Substitutions in a minibinder against a DUF211 domain-containing protein

The target is a DUF211 domain-containing protein from Thermoproteaceae.

Target sequence: MSGGDEPLLRRVVLDVDAPSELEIIKLANELGRIKGVAAVYVKVEETDVGVLGLRIVMEGSIDFNEIRRVIEVNGAVIRSIDEVSVGEYILKG

Starting binder sequence: GPTISDVSDFFRRTRRAGAFNERTLEEFKRLQARVLAQSPELREALRRFLKLFEYVYRKALAAAQ

Predicted structure:
């Protein structure tokens, strides 16, 4: 319909490095406020004195640039994008 | 000018190269200062990035001993 259509993510799985002071409930809520987000899941996979390793799963119809922006302004770094789904259905891997 | 995404990219490159050392820490601080000068509203985010870098740097230093 409109020019400038970028693919929206139906589902994404991220591995994220975060400072241990980051409040994961706050991060999850902020990610949930991104336009098109239907659900957010945040799990602490690894813990070190100053560092959290997070697994973040999001579903909806989401602009990835907004996900990256929210993560970065919270002082966290996307380590890898482990899974991506585009389109109406989520295919089993 | 430099952005918070440049800070994030620097961290990722340093991690992939295994190059957490005194030189990259000082370079990271200088990049942070430039971003902060342009975007003072990012002060808290940048402080958190520096803490993250410093923790990983200290781990790398301890492992080298």
């Amino acid at each position: 319909m409109s020019g400038g259509d970028e693919p929206l993510l139906r589902r994404v799985v991220l591995d994220v490095d975060a400072p241990s002071e980051l409040e994961i409930i706050k991060l999850a809520n902020e990610l949930g406020r991104i336009k098109g987000v239907a659900a957010v899941y945040v799990k602490v996979e690894e813990t070190d004195v100053g560092v959290l390793g997070l697994r973040i799963v999001m579903e909806g119809s989401i602009d990835f640039n907004e996900i990256r922006r929210v993560i970065e302004v919270n002082g966290a770094v996307i380590r890898s994008i482990d899974e991506v789904s585009v389109g109406e259905y989520i295919l089993k891997g | 000018g430099p952005t918070i995404s440049d800070v994030s990219d620097f961290f990722r490159r340093t991690r992939r190269a295994g190059a957490f050392n005194e030189r990259t820490l000082e370079e990271f601080k200088r990049l942070q200062a430039r971003v902060l000068a342009q975007s003072p509203e990012l002060r808290e985010a940048l402080r958190r990035f520096l803490k993250l870098f410093e923790y990983v740097y200290r781990k790398a230093l301890a492992a080298a001993q």

All structures here are predicted, and each outcome comes from comparing computed interfaces, not from measurement.

The first variant is R15->Y, in helix 1 of the binder, where the arginine forms a salt bridge with target D17 and rests against the like-charged target R79. Adding R15->Y is predicted to make binding weaker, so the starting design stays. The tyrosine cannot be placed reliably, which leaves no contacts to explain the drop.

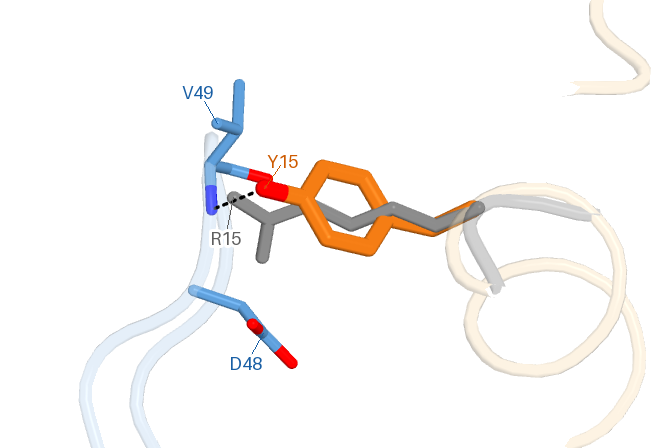
R15->Y with target D48 and V49, the old binder overlaid on the new pose; in close-ups the old side chain is gray, the new one orange and target residues blue. In every panel, a dashed line is a polar contact in that particular model; the text follows the consensus of the predictions, so the two can differ.

R47->N, in helix 3, replaces an arginine that pairs with target E21. On a quick pass, it seems neutral for predicted binding and is not kept. N47 has no steady partner, and binder R48 and K51 also lose their salt bridges to E21. Target P19 now touches binder L52 instead of R48. Charge pairing with E21 appears to contribute little.

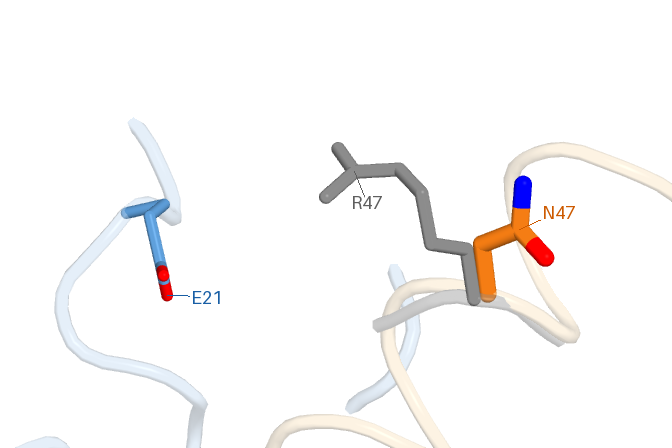
R47->N, shown with target E21.

L52->M changes a helix 3 leucine that lies against target D17 and V51. In predicted binding, this variant underperforms the best design so far, and L52 stays. Its modelled pose is too uncertain to read. A branched leucine may fit this spot better than a longer, more flexible methionine, though no contacts confirm that.

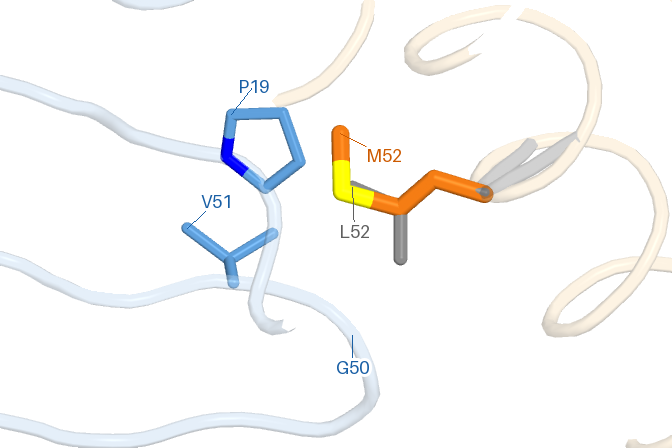
L52->M with target P19, G50 and V51, the old binder overlaid on the new pose.

K51->N removes a helix 3 lysine that forms a salt bridge with target E21. With this substitution, the binder is expected to bind about as strongly, and the lysine is retained. N51 only grazes E21, and binder R48 loses its contact with target P19. Again, a salt bridge to E21 looks dispensable.

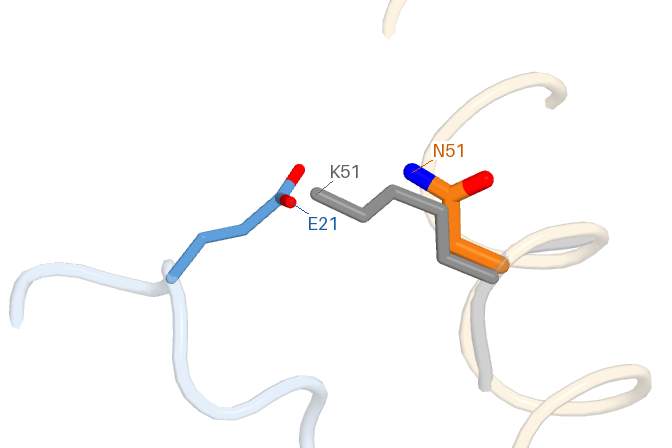
K51->N, shown with target E21.

F49->R replaces a helix 3 ring that sits against target E72, G75, A76 and V77. Computed binding strength seems lower than for the best design so far, so the variant is dropped. No dependable pose emerges. One possible reason is that a long, charged side chain suits this largely nonpolar patch poorly, even with E72 nearby.

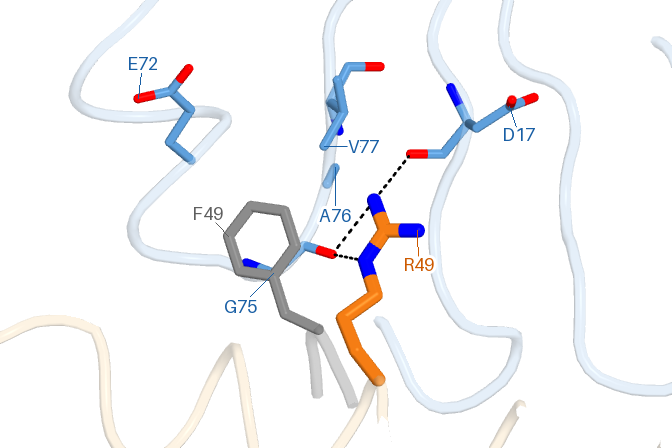
F49->R, shown with target D17, E72, G75, A76 and V77.

K59->R exchanges one positive residue for another in helix 3, where the lysine pairs with target D48. Adding it should leave predicted binding about the same, and K59 stays. The arginine makes the same salt bridge, which suggests that either side chain can serve here.

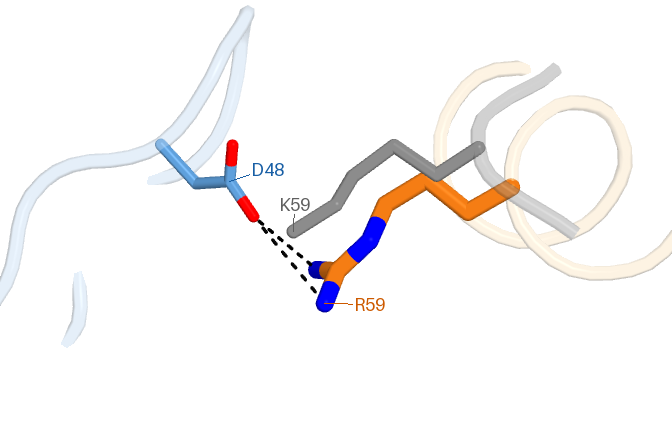
K59->R, shown with target D48.

F11->Y adds a hydroxyl to a helix 1 ring that leans on target V77. A quick look shows it helping predicted binding greatly, and it becomes the best design so far. Y11 keeps the V77 contact while also touching target D17 and hydrogen bonding to it. Nearby, binder R12 comes to rest on target R79. The likely advantage is that tyrosine serves both kinds of surface, offering its ring to the valine and its hydroxyl to the carboxylate.

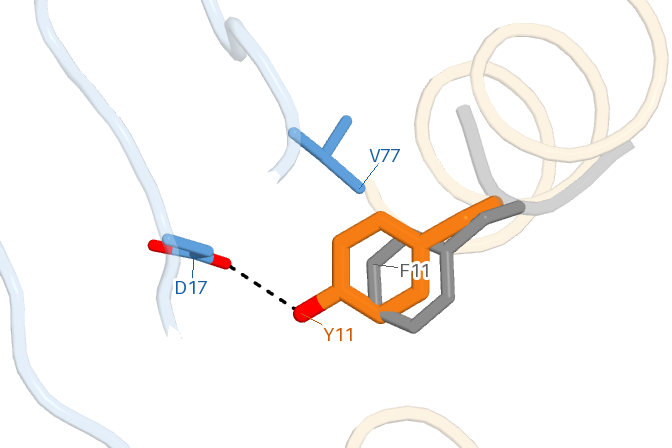
F11->Y, shown with target D17 and V77.

Y11->R replaces that tyrosine, with its hydrogen bond to target D17 and its contact with V77, by a positive side chain. The variant falls far below the best design so far in predicted binding, and Y11 stays. Arginine could in principle pair with D17, but the prediction finds no trustworthy placement. Opposite charge is apparently no substitute for the ring and its hydroxyl.

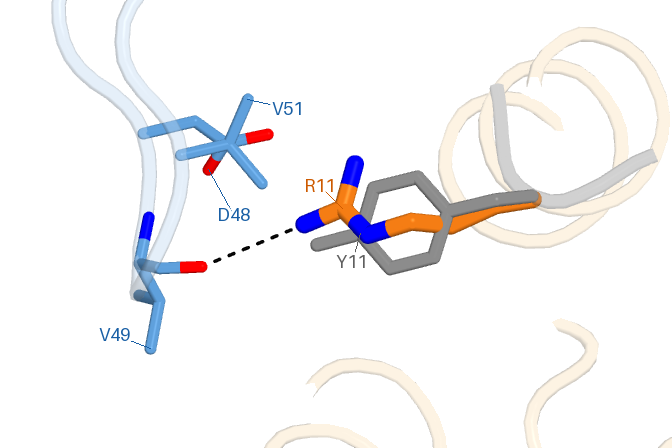
Y11->R with target D48, V49 and V51, the old binder overlaid on the new pose.

S8->H enlarges a helix 1 serine that now both touches target E72 and hydrogen bonds to it. If the binder is changed this way, it is predicted to bind far less strongly, so S8 stays. The resulting pose is unreliable. Helix 1 may run too close to the target here to admit an imidazole ring.

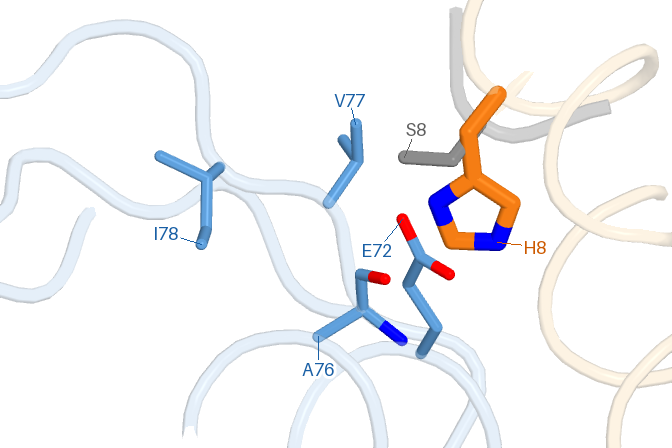
S8->H, shown with target E72, A76, V77 and I78.

R15->D reverses the charge of the helix 1 arginine that pairs with target D17 and lies against target R79. Modelled binding strength seems level with the best design so far, and the substitution is not carried forward. D15 gives up D17 and forms a salt bridge with R79 instead. With opposite target charges within reach, this position plausibly trades one partner for the other.

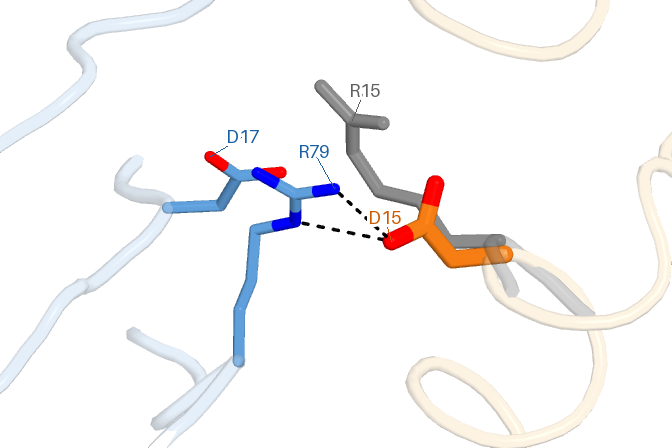
R15->D, shown with target D17 and R79.

S5->H alters another helix 1 serine that hydrogen bonds to target E72. Adding it is expected to make binding much weaker, and the serine is kept. The histidine has no well-defined placement, so the cause is uncertain. It may be unable to reproduce the short reach of the serine hydroxyl to E72.

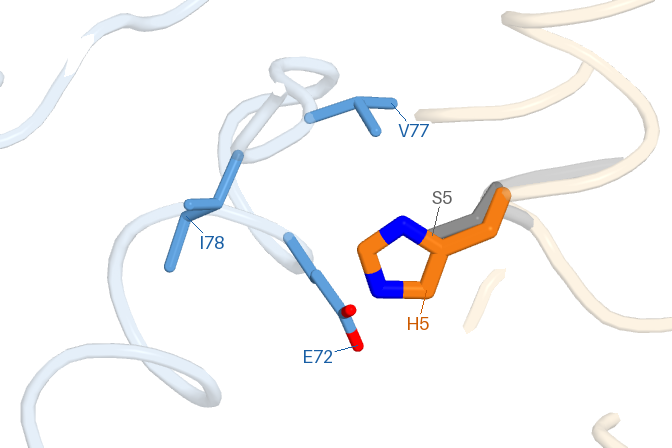
S5->H with target E72, V77 and I78, the old binder overlaid on the new pose.

F49->Q puts a neutral amide in place of the helix 3 ring that covers target E72, G75, A76 and V77. On a quick pass, it seems to help predicted binding, and the best design so far becomes F11->Y+F49->Q. Q49 still lies against G75 and V77, and it hydrogen bonds to the backbone of A76. In helix 1, S8 gains contact with target V77 and D9 forms a salt bridge with target R68, although binder R12 also comes near that positive charge. The gain probably reflects the backbone hydrogen bond, perhaps with better seating of helix 1.

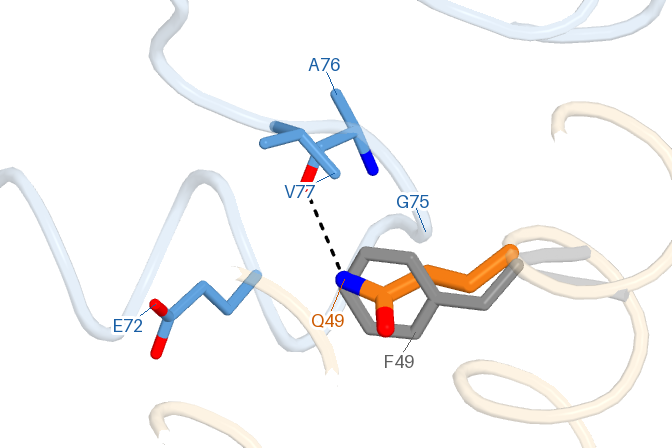
F49->Q, shown with target E72, G75, A76 and V77.

R15->Y is now made on this newer design, where the arginine still pairs with target D17 and touches R79. The variant underperforms the best design so far in computed binding and is set aside. This time the tyrosine can be placed, lying against R79 and hydrogen bonding to it, while binder S8 loses contact with target V77 and binder K59 packs less closely with target D48. Since arginine and aspartate fare alike and tyrosine fares worse, position 15 may benefit from a salt bridge to either partner.

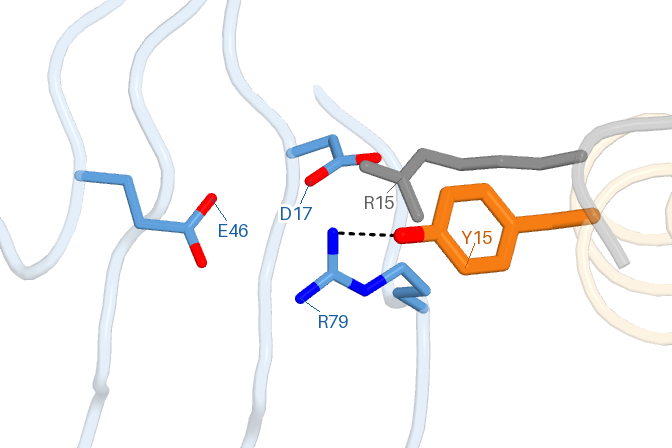
R15->Y, shown with target D17, E46 and R79.

Y11->D puts a short acid where the helix 1 tyrosine spans target D17 and V77. With this substitution, the binder is predicted to bind far less strongly, so Y11 remains. D11 only brushes V77 and no longer engages D17. Binder S8, R15 and Y55 lose packing with target V77, D17 and G50 respectively, though binder L52 picks up target A76. Losing the ring and its hydrogen bond is the likely cost, possibly compounded by placing an acid near D17.

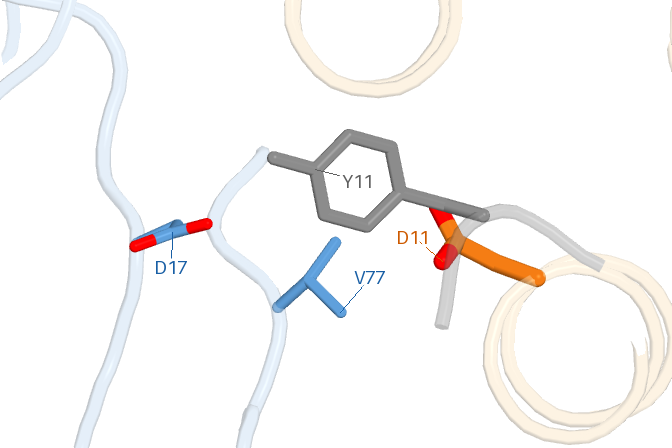
Y11->D, shown with target D17 and V77.

S5->Y brings a large ring to the helix 1 position whose serine hydrogen bonds to target E72. Predicted binding strength seems lower than for the best design so far, and S5 stays. Y5 spreads over target R68, R69 and E72, but the hydrogen bond is gone and binder S8 loses its packing with E72. Taken with the histidine variant, this suggests that a small hydroxyl side chain is worth more here than added surface.

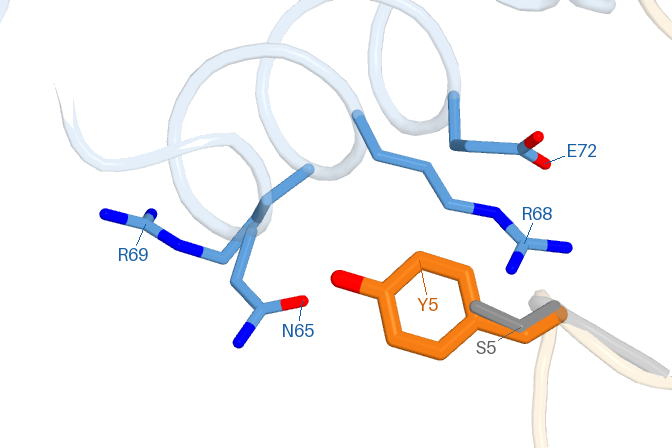
S5->Y, shown with target N65, R68, R69 and E72.

R12->V shortens a helix 1 arginine that rests on target R79 and sits near target R68. Adding it should make modelled binding tighter, and it joins F11->Y+F49->Q in the best design so far. V12 makes only glancing contact with target V77, I78 and R79, and binder R15 loses its packing with target D17 while keeping the salt bridge. With so little new contact, the benefit more likely comes from removing a positive charge beside the target's arginines.

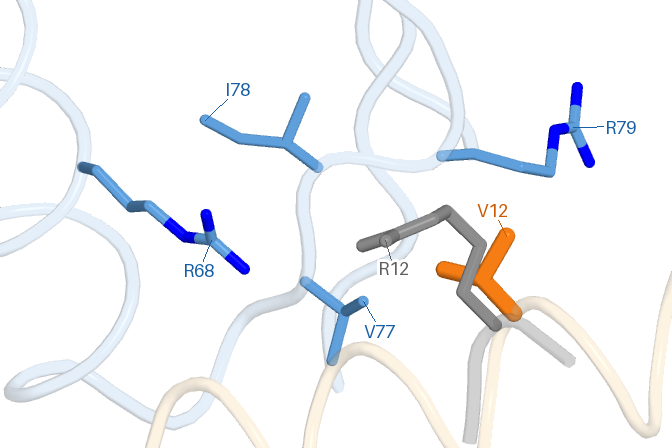
R12->V, shown with target R68, V77, I78 and R79.

Q49->Y returns a ring to the helix 3 site where glutamine touches target G75 and V77 and bonds to the A76 backbone. In predicted binding, it underperforms the best design so far, so Q49 stays. Y49 keeps those contacts, including the hydrogen bond, and binder R48 gains contact with target P19. However, binder S8 loses its hydrogen bond to target E72 and its contact with V77. The backbone bond alone therefore seems insufficient, and the bulkier ring may disturb how helix 1 sits.

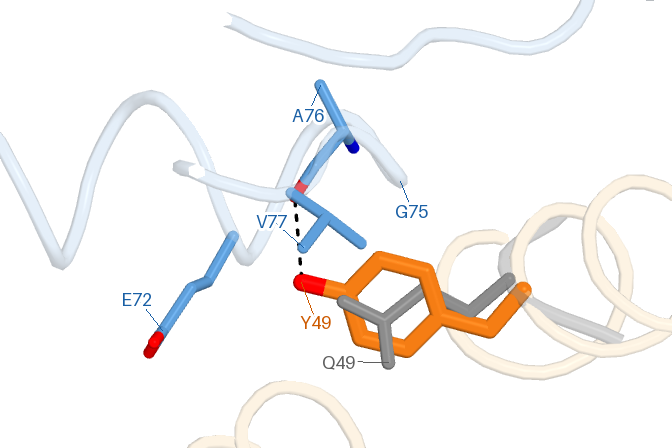
Q49->Y, shown with target E72, G75, A76 and V77.

R48->G removes a helix 3 side chain that pairs with target E21, hydrogen bonds to the backbone of N74 and touches G75. Changed this way, the binder is expected to bind about as strongly, and R48 is retained. G48 only skims target P19 and G75, and binder K51 loses its salt bridge to E21. The contacts do not explain why so little changes, though polar interactions of long, flexible side chains often yield little net energy.

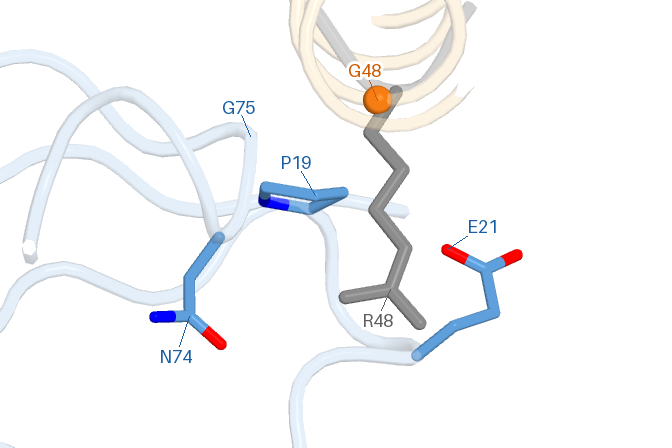
R48->G, shown with target P19, E21, N74 and G75.

K51->Q neutralizes the helix 3 lysine paired with target E21. Computed binding strength seems level with the best design so far, and the substitution is not kept. Q51 scarcely reaches E21. As with asparagine at this position, giving up the salt bridge appears to cost little.

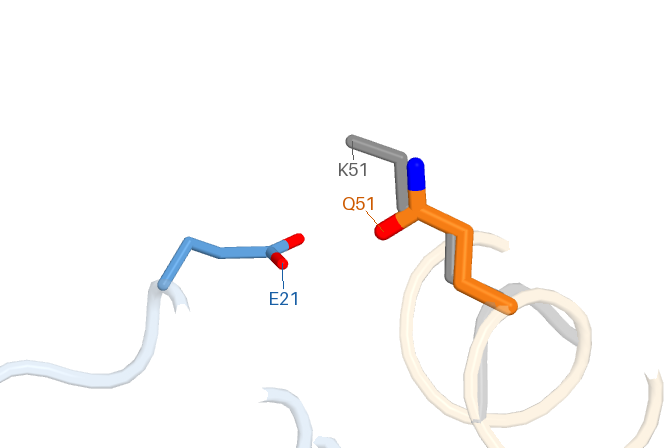
K51->Q, shown with target E21.

The best design overall is F11->Y+R12->V+F49->Q. It ranks far above the starting design in predicted binding, and its interface is modelled with confidence.

Final binder sequence: GPTISDVSDFYVRTRRAGAFNERTLEEFKRLQARVLAQSPELREALRRQLKLFEYVYRKALAAAQ

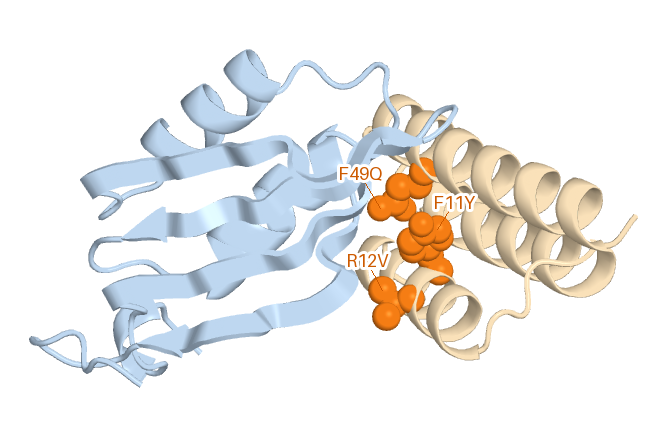
The whole final complex, with the target pale blue, the binder pale orange and the side chains that differ from the start as orange spheres.

The predictions favor a binder whose helices 1 and 3 fit closely around target D17, E72 and the stretch from G75 to V77. Binder position 11 does best with tyrosine, which covers V77 and hydrogen bonds to D17. Positions 5 and 8 favor small serines that bond to target E72. Position 49 favors glutamine, which reaches the target A76 backbone without the bulk of a ring, and position 52 prefers leucine to methionine. Near target R68 and R79, position 12 does better with a small, uncharged valine than with arginine, while position 15 accepts either arginine or aspartate, each with a salt bridge.

The predictions are largely indifferent to the salt bridges from binder positions 47, 48 and 51 to target E21, and to lysine versus arginine at position 59. They argue against bulky rings at 5 and 8, a charged residue at 11, tyrosine at 15, and arginine or an aromatic ring at 49.